The site on this bacterial EthD domain-containing protein poses a mixed chemical problem: a binder must cover exposed nonpolar side chains while accommodating the charges around them, across both helices and loops. Every structure and binding outcome here is computed from predicted complexes, not measured.

Target: MFKQICFFRKRPDMTMDEFMDYYENQHSQLAKKASLKPAIPNATRYVRRYLKPETNPVTGQVIDPGYDCLMEIWWNSREDFENSQRIISNPERLPFVKEDEKNLFASHDNPVVSVIEEYDSPMGPNGEKTHIDLRYGD

Starting design, a 90-residue minibinder: SEEEKLEKVAKEVHKEYLPDFEPEITVLTKDENGDLILHILYYMEAKLDGKDVELFAFMSVTKDAVKLYIELWRDNELKKEKTMIIPYNN

Folding the sequences together gives this model.
Amino acid sequence: MFKQICFFRKRPDMTMDEFMDYYENQHSQLAKKASLKPAIPNATRYVRRYLKPETNPVTGQVIDPGYDCLMEIWWNSREDFENSQRIISNPERLPFVKEDEKNLFASHDNPVVSVIEEYDSPMGPNGEKTHIDLRYGD
Amino acid sequence: SEEEKLEKVAKEVHKEYLPDFEPEITVLTKDENGDLILHILYYMEAKLDGKDVELFAFMSVTKDAVKLYIELWRDNELKKEKTMIIPYNN
Repeated sequence: MFKQICFFRKRPDMTMDEFMDYYENQHSQLAKKASLKPAIPNATRYVRRYLKPETNPVTGQVIDPGYDCLMEIWWNSREDFENSQRIISNPERLPFVKEDEKNLFASHDNPVVSVIEEYDSPMGPNGEKTHIDLRYGD
Repeated sequence: SEEEKLEKVAKEVHKEYLPDFEPEITVLTKDENGDLILHILYYMEAKLDGKDVELFAFMSVTKDAVKLYIELWRDNELKKEKTMIIPYNN
């Protein structure tokens, strides 16, 4: 499993609603008739998460992280990811991607990271994960 | 205009090389010398061996040549890709 995370800032002249509408209906689907296939080659998951700064409950502060969208893509392997990057970075594709980015992002220079380690802690429906069901006397 | 010259070439190449393709996106850029580059994305659906396929053609037109990059997709997978350079006749 290979996971990439990208951080985007919307154009300052767009509202969040306009940004989400464009990203979901245009950019994520670059070509109108077949937009899903060439956008994210070989990917198994493509997630856009639109962000709102919230209060840190420890400090009472609201700190703007400087990004409006966190995007995540999954591939089954690093090989699938590398092939996807080769396809996307083809010089004949790039002008179209760059032009469309002007319609929604503040810049082309967006942070890109990969997930090196991931740990999951299952949680119960009420925030507690452990049900203690010890039987006494058996 | 230089843009009009590039557009005329693109229409001729479209007609001769991409007869069943529809234009989807047009982008105009400049190279390092300030010379114009016309980019057009074309799309078509087809059948190959009875299965649905999709083709994307990425055309770039400069004063020096036309480049076509063509992708064939089936089942959300890139199956074939080809690049051709079409020089201008002197």

The binder faces the site with a β-sheet. Each variant mutates the incumbent, the best binder so far.

## Variant 1

Y69M replaces a tyrosine resting on target N90 and E92. With it, predicted binding appears essentially unaffected. Methionine reaches both residues, which may explain the tie. The starting design remains the incumbent.

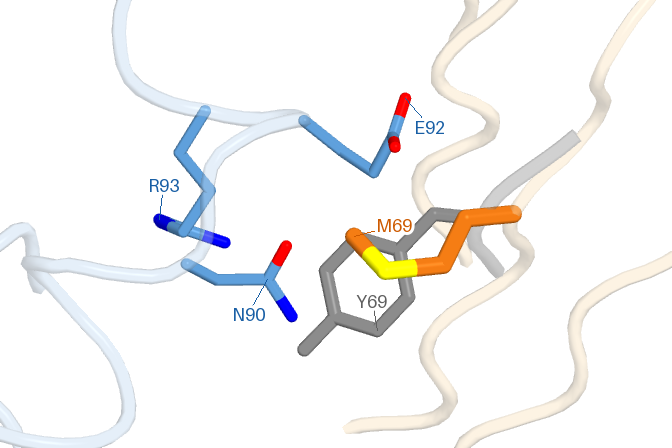
Y69M beside target N90, E92 and R93, with the old side chain gray, the new one orange and target residues blue. The close-ups each come from a single predicted structure, whose polar contacts are dashed; the text goes by what most predictions agree on, which may be fewer bonds.

## Variant 2

E71D shortens the acid paired with target R93. Predicted outcome: binding on par with the incumbent. Aspartate keeps the salt bridge, so either length seems adequate here. The mutation is not kept.

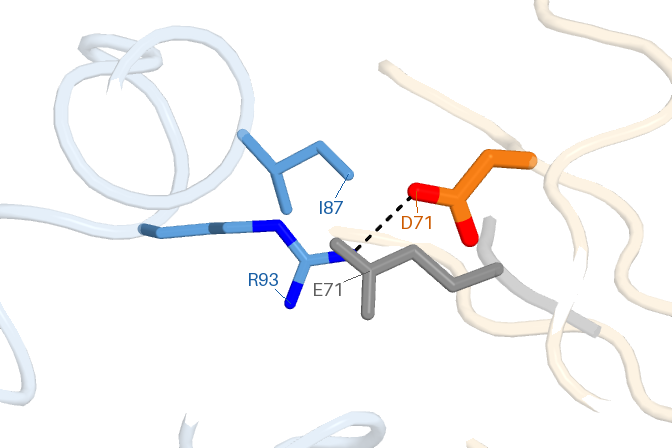
E71D beside target I87 and R93.

## Variant 3

In E22A+V27A+E54V+E81H, binder E22 has no steady partner, V27 touches target F96 and E99, and E54 and E81 pair with target K37 and R86. Compared with the incumbent, the set produces looser predicted binding. Alanine 27 keeps its partners, but both salt bridges disappear, a possible cause.

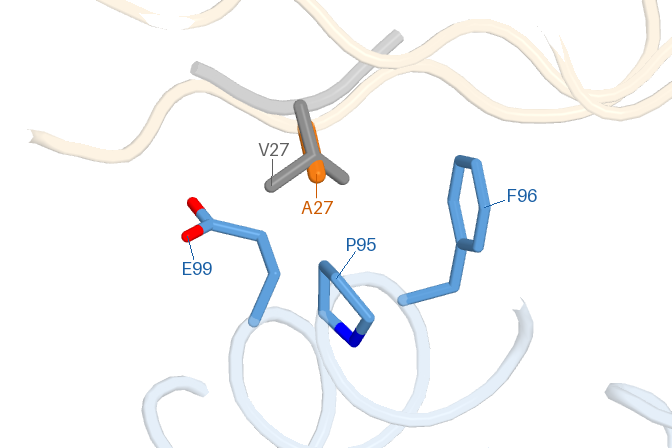
V27A beside target P95, F96 and E99.

## Variant 4

Change: I25M, where isoleucine touches target F96. Predicted effect on the binder's hold: tighter. Methionine reaches target E99 as well as F96, and its longer, unbranched chain probably covers the helix better, although binder E54 loses its salt bridge to target K37. This becomes the incumbent.

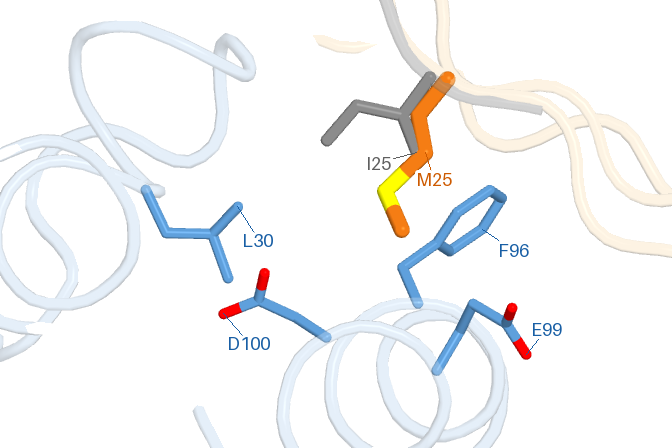
I25M beside target F96, E99 and D100.

## Variant 5

Y43P+E54D+F56L+E77Q alters positions with little contact in the incumbent: binder Y43 and E54 have no steady partner, while F56 and E77 graze target A31 and N42, respectively. What the set produces is much tighter predicted binding.

P43 now meets target A34, D54 and L56 meet target P38, and Q77 hydrogen-bonds to target N42. Unchanged binder V27, E45 and W73 gain target P95, K33 and A39, respectively. Smaller side chains may let the target loop settle against the sheet, though no single mutation can be credited. All four join I25M in the incumbent.

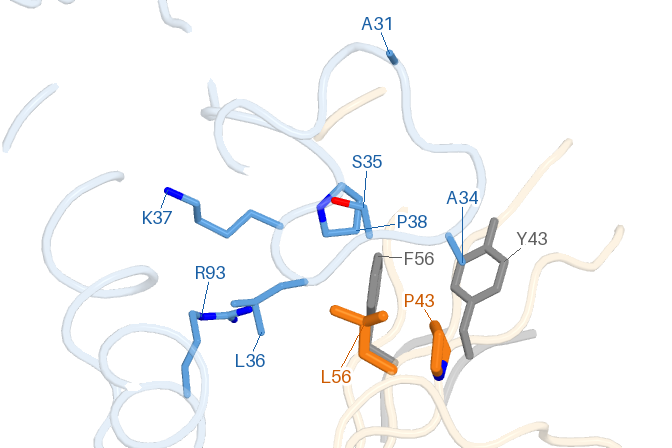
F56L and Y43P along the target loop from A34 to P38.

## Variant 6

L41A+L56S+K67H+L78H replaces leucines touching target L36 and F96 (L41), P38 (L56) and I87 (L78), plus the lysine paired with target E92. Predicted affinity falls sharply. The pose shifts, A41 misses target L36, S56 hydrogen-bonds to the target S35 backbone, and H67 forms no salt bridge. The new bond probably cannot repay the lost packing and charge pairing.

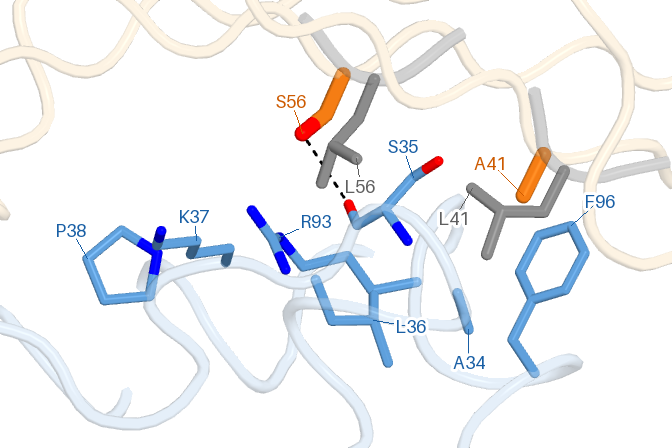
L56S and L41A near target S35, L36, P38 and F96.

## Variant 7

V27L+F58Y+E71L+N76G alters contacts with target P95, F96 and E99 (V27), L36, E92, R93 and F96 (F58), R93 (E71) and A39 (N76). In its presence, modelled binding appears greatly diminished. The binder moves, and while L27 keeps its partners, Y58 loses target L36 and R93, L71 makes no steady contact, and G76 only grazes target P38. Leaving that arginine without its acid plausibly contributes.

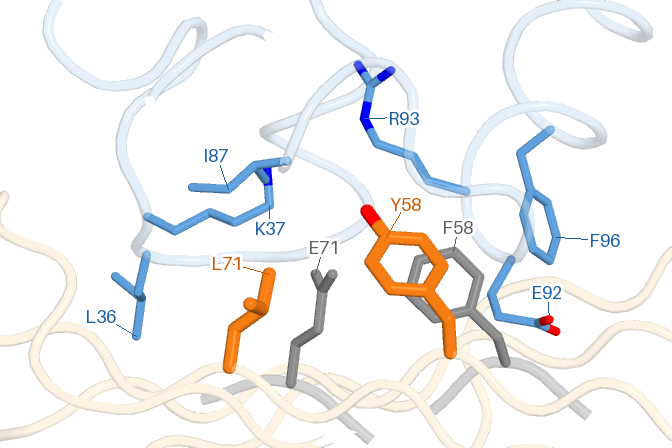
F58Y and E71L near target L36, E92, R93 and F96.

## Variant 8

D54E+L56F+F58L+W73Y reverts two residues on target P38, shrinks the central F58, and replaces a tryptophan spanning target P38, A39, P41 and I87. Predicted outcome: far looser than the incumbent. E54 disengages, F56 touches target K37 and P38, L58 loses target L36, and Y73 keeps only P38 of its former partners. Poorer loop coverage is a likely cause.

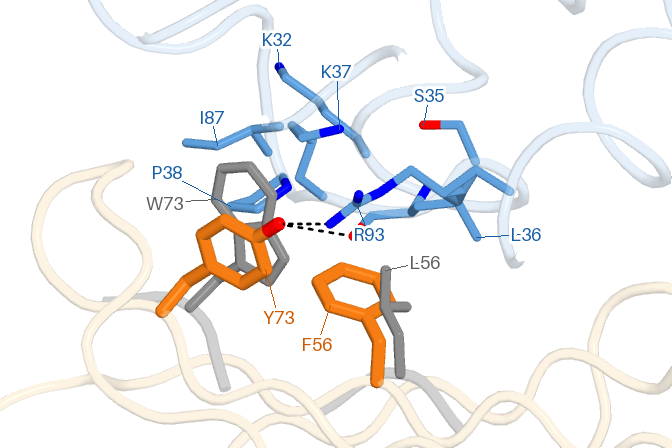
W73Y and L56F near target K37, P38, I87 and R93.

## Variant 9

V27L+E45H+K67L+E71D changes the valine over target F96, the glutamate on target K33, and the salt-bridge partners of target E92 and R93. Against the incumbent, it produces far looser predicted binding. In a shifted pose, L27 and D71 keep their partners, H45 disengages, and L67 touches target E92 without pairing charges. The losses at 45 and 67 are plausible causes, but neither is isolated.

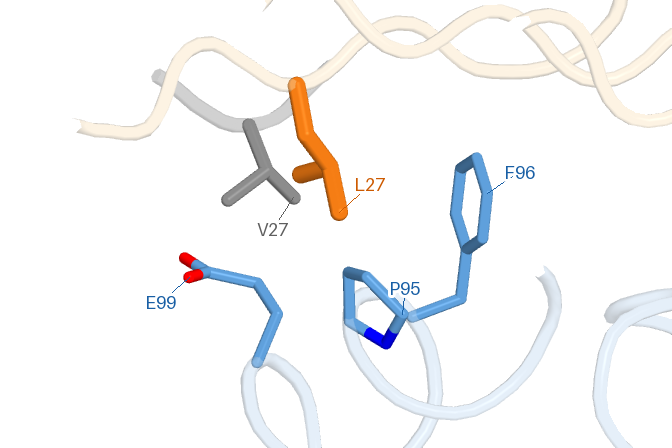
V27L beside target P95, F96 and E99.

## Variant 10

Change: W73Y alone, at the ring covering target P38, A39, P41 and I87. Predicted effect on the hold: much looser. Tyrosine retains target P38 and hydrogen-bonds to target R93, but releases the rest. The broad indole, bridging loop and helix, seems worth more than that bond.

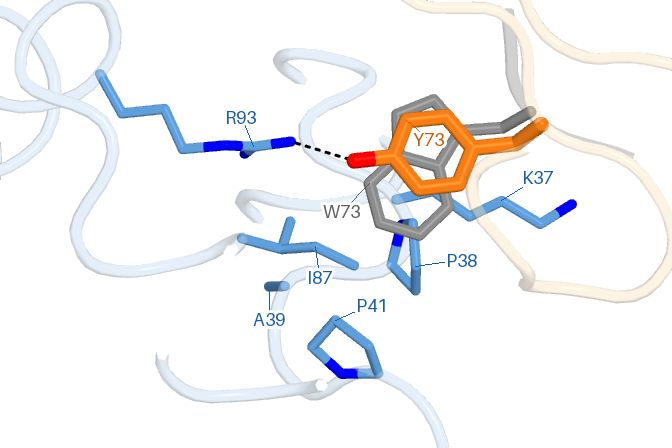
W73Y among target P38, A39, P41, I87 and R93.

## Variant 11

I40Y+P43F+Y69Q+N76F replaces residues that graze target F96 (I40) or touch target A34 (P43), N90 and E92 (Y69), and A39 (N76). What it produces is much weaker computed binding. The binder shifts, F43 disengages, Y40 and F76 merely brush the target, and Q69 keeps only the hydrogen bond to target N90. Added bulk may disturb the seating.

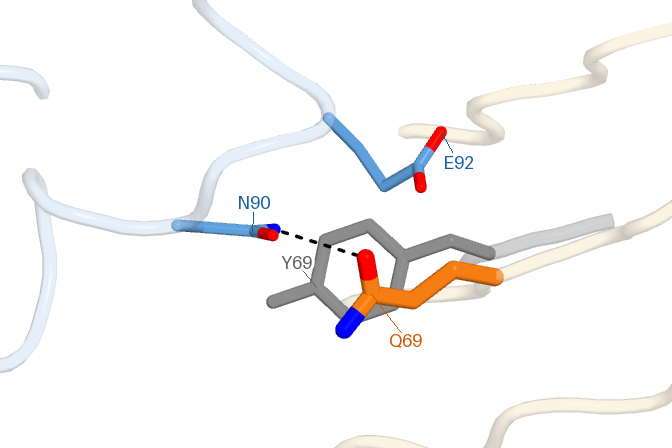
Y69Q beside target N90 and E92.

## Variant 12

Y69F removes the hydroxyl that, in this incumbent, hydrogen-bonds to target N90. Predicted affinity decreases. The ring still rests on target N90 and E92, pointing to the missing bond. The starting design lacks that bond, which may be why it tolerates Y69M.

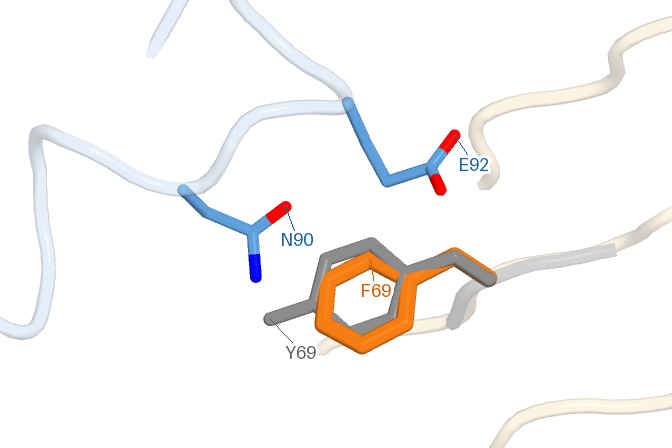
Y69F beside target N90 and E92.

## Variant 13

Q77F replaces the amide hydrogen-bonded to target N42. In its presence, predicted binding appears strongly diminished. Phenylalanine touches that asparagine but cannot supply the bond, and the binder shifts, losing contacts with target L36 and P38. The glutamine may anchor this edge.

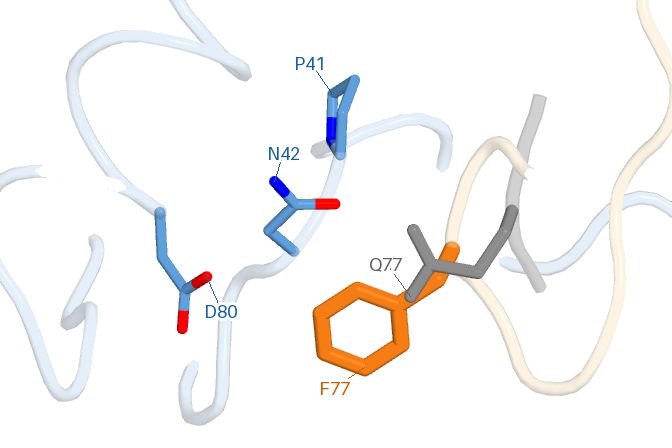
Q77F beside target P41, N42 and D80.

## Variant 14

E45G+E71R+N76R+E81K changes the partners of target K33, R93 and A39, plus a glutamate grazing target R86 and N90. Predicted outcome: far looser than the incumbent. The binder cannot be placed reliably, so its contacts are unknown. Repulsion is plausible, since three acids go and three bases arrive at a site bearing lysines and arginines.

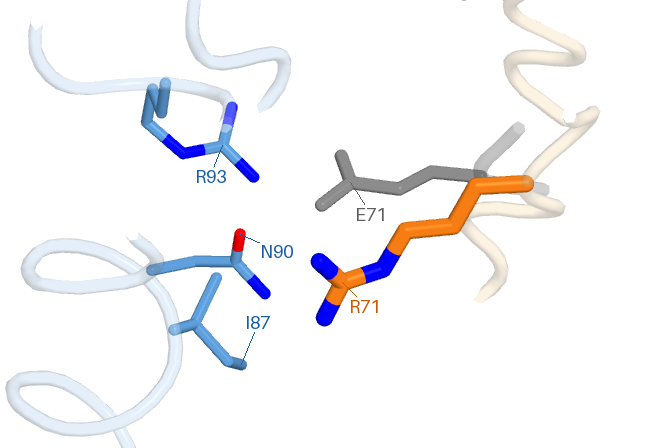
E71R, overlaid on the incumbent's pose, near target I87, N90 and R93.

## Variant 15

I40Y enlarges a residue that only skims target F96. Compared with the incumbent, it produces much looser modelled binding. Tyrosine also just skims that ring, so its own contacts do not explain the drop. Binder M25, E45 and L56 lose target D100, K33 and P38, respectively, suggesting an indirect effect.

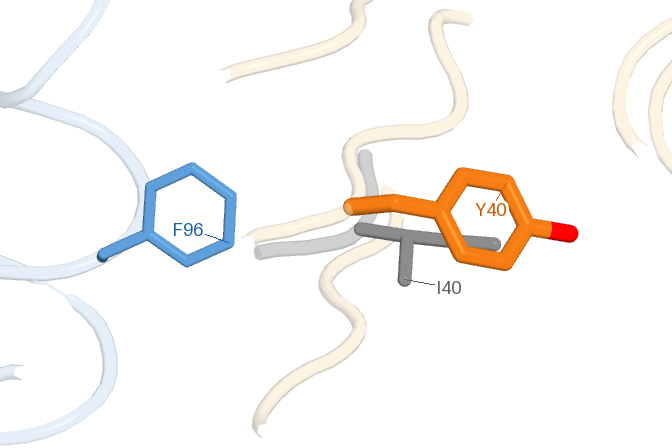
I40Y near target F96.

## Variant 16

Change: I40W+L41R+F58D+Q77N, affecting the peripheral I40, two residues covering target L36 and F96, and the partner of target N42. Predicted effect on the hold: far looser. The pose shifts, although N77 keeps its hydrogen bond. R41 bonds to the target L30 backbone but sits near the like-charged target R93, and D58 retains only target F96. Placing charges in this nonpolar patch is probably costly.

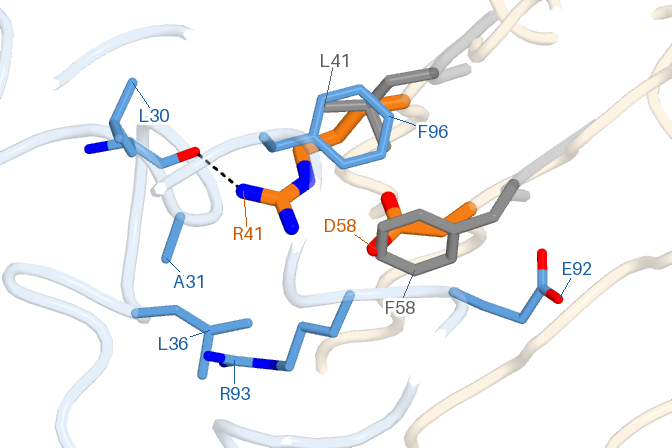
F58D and L41R near target L30, L36, R93 and F96.

## Variant 17

M25I reverts the methionine lying across target F96, E99 and D100. What the reversion produces is much weaker predicted binding. Isoleucine reaches only target F96, supporting the inference from variant 4 that reach matters here.

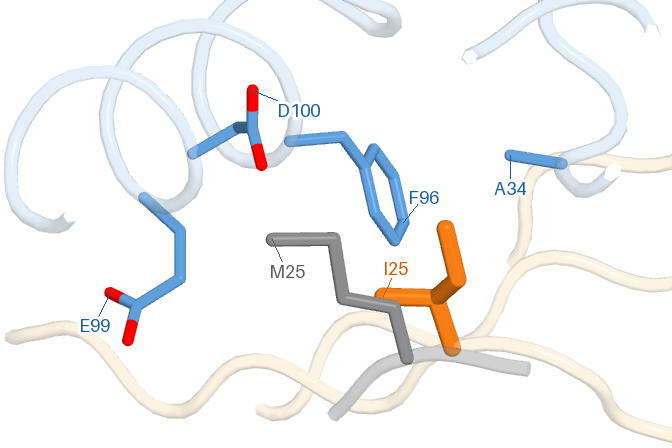
M25I beside target F96, E99 and D100.

## Variant 18

E24L+L41P+P43E+D54A replaces the acid paired with target K32 and residues touching target L36 and F96 (L41), A34 (P43) and P38 (D54). Predicted affinity drops. The pose shifts, the salt bridge goes, and P41 loses target L36, which A54 now touches, while E43 keeps target A34. The lost charge pair and a proline distorting the strand at 41 could both contribute.

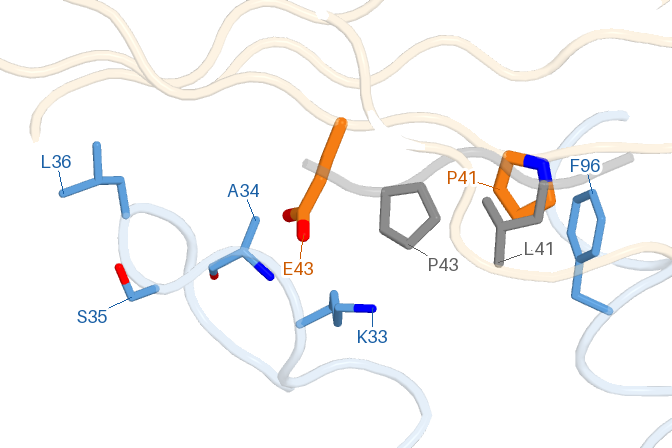
P43E and L41P near target A34, L36 and F96.

## Variant 19

Q77T shortens the side chain bonded to target N42. With it, predicted binding appears greatly diminished. Threonine hardly reaches the asparagine, and binder L56 and W73 lose target P38 and A39, respectively. Polarity without reach seems insufficient.

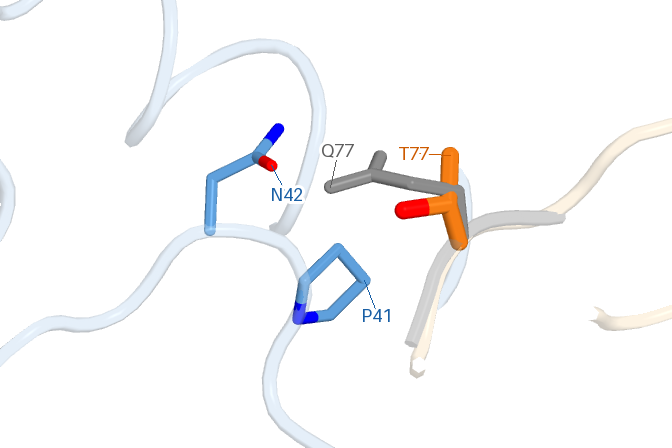
Q77T beside target P41 and N42.

## What the target wants

The best design is variant 5, I25M+Y43P+E54D+F56L+E77Q relative to the start, with a confidently modelled interface and much tighter predicted binding.

Final sequence: SEEEKLEKVAKEVHKEYLPDFEPEMTVLTKDENGDLILHILYPMEAKLDGKDVDLLAFMSVTKDAVKLYIELWRDNQLKKEKTMIIPYNN

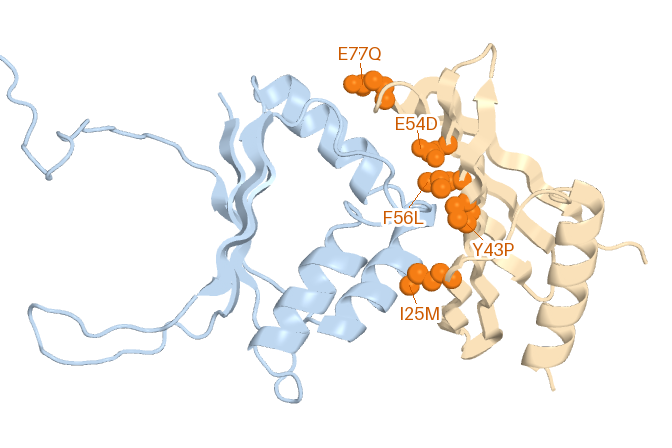
The final complex, with the target pale blue, the binder pale orange and mutated side chains as orange spheres.

The predictions favor a largely nonpolar cover over target F96, made by binder M25, V27, H39, L41 and F58, with L41 and F58 also reaching target L36. Single mutations give the clearest support to a long, flexible methionine at 25, a broad tryptophan at 73, a tyrosine at 69 bonding to target N90, and an amide at 77 reaching target N42.

Combined mutations suggest, less firmly, compact residues at 43, 54 and 56 against the target loop, and complementary charges at the rim: binder E24, K67 and E71 opposite target K32, E92 and R93. The predictions argue against charging the nonpolar center, removing or reversing those rim charges, trading broad packing for a lone hydrogen bond, and placing a large aromatic at binder position 40, however little it touches the target.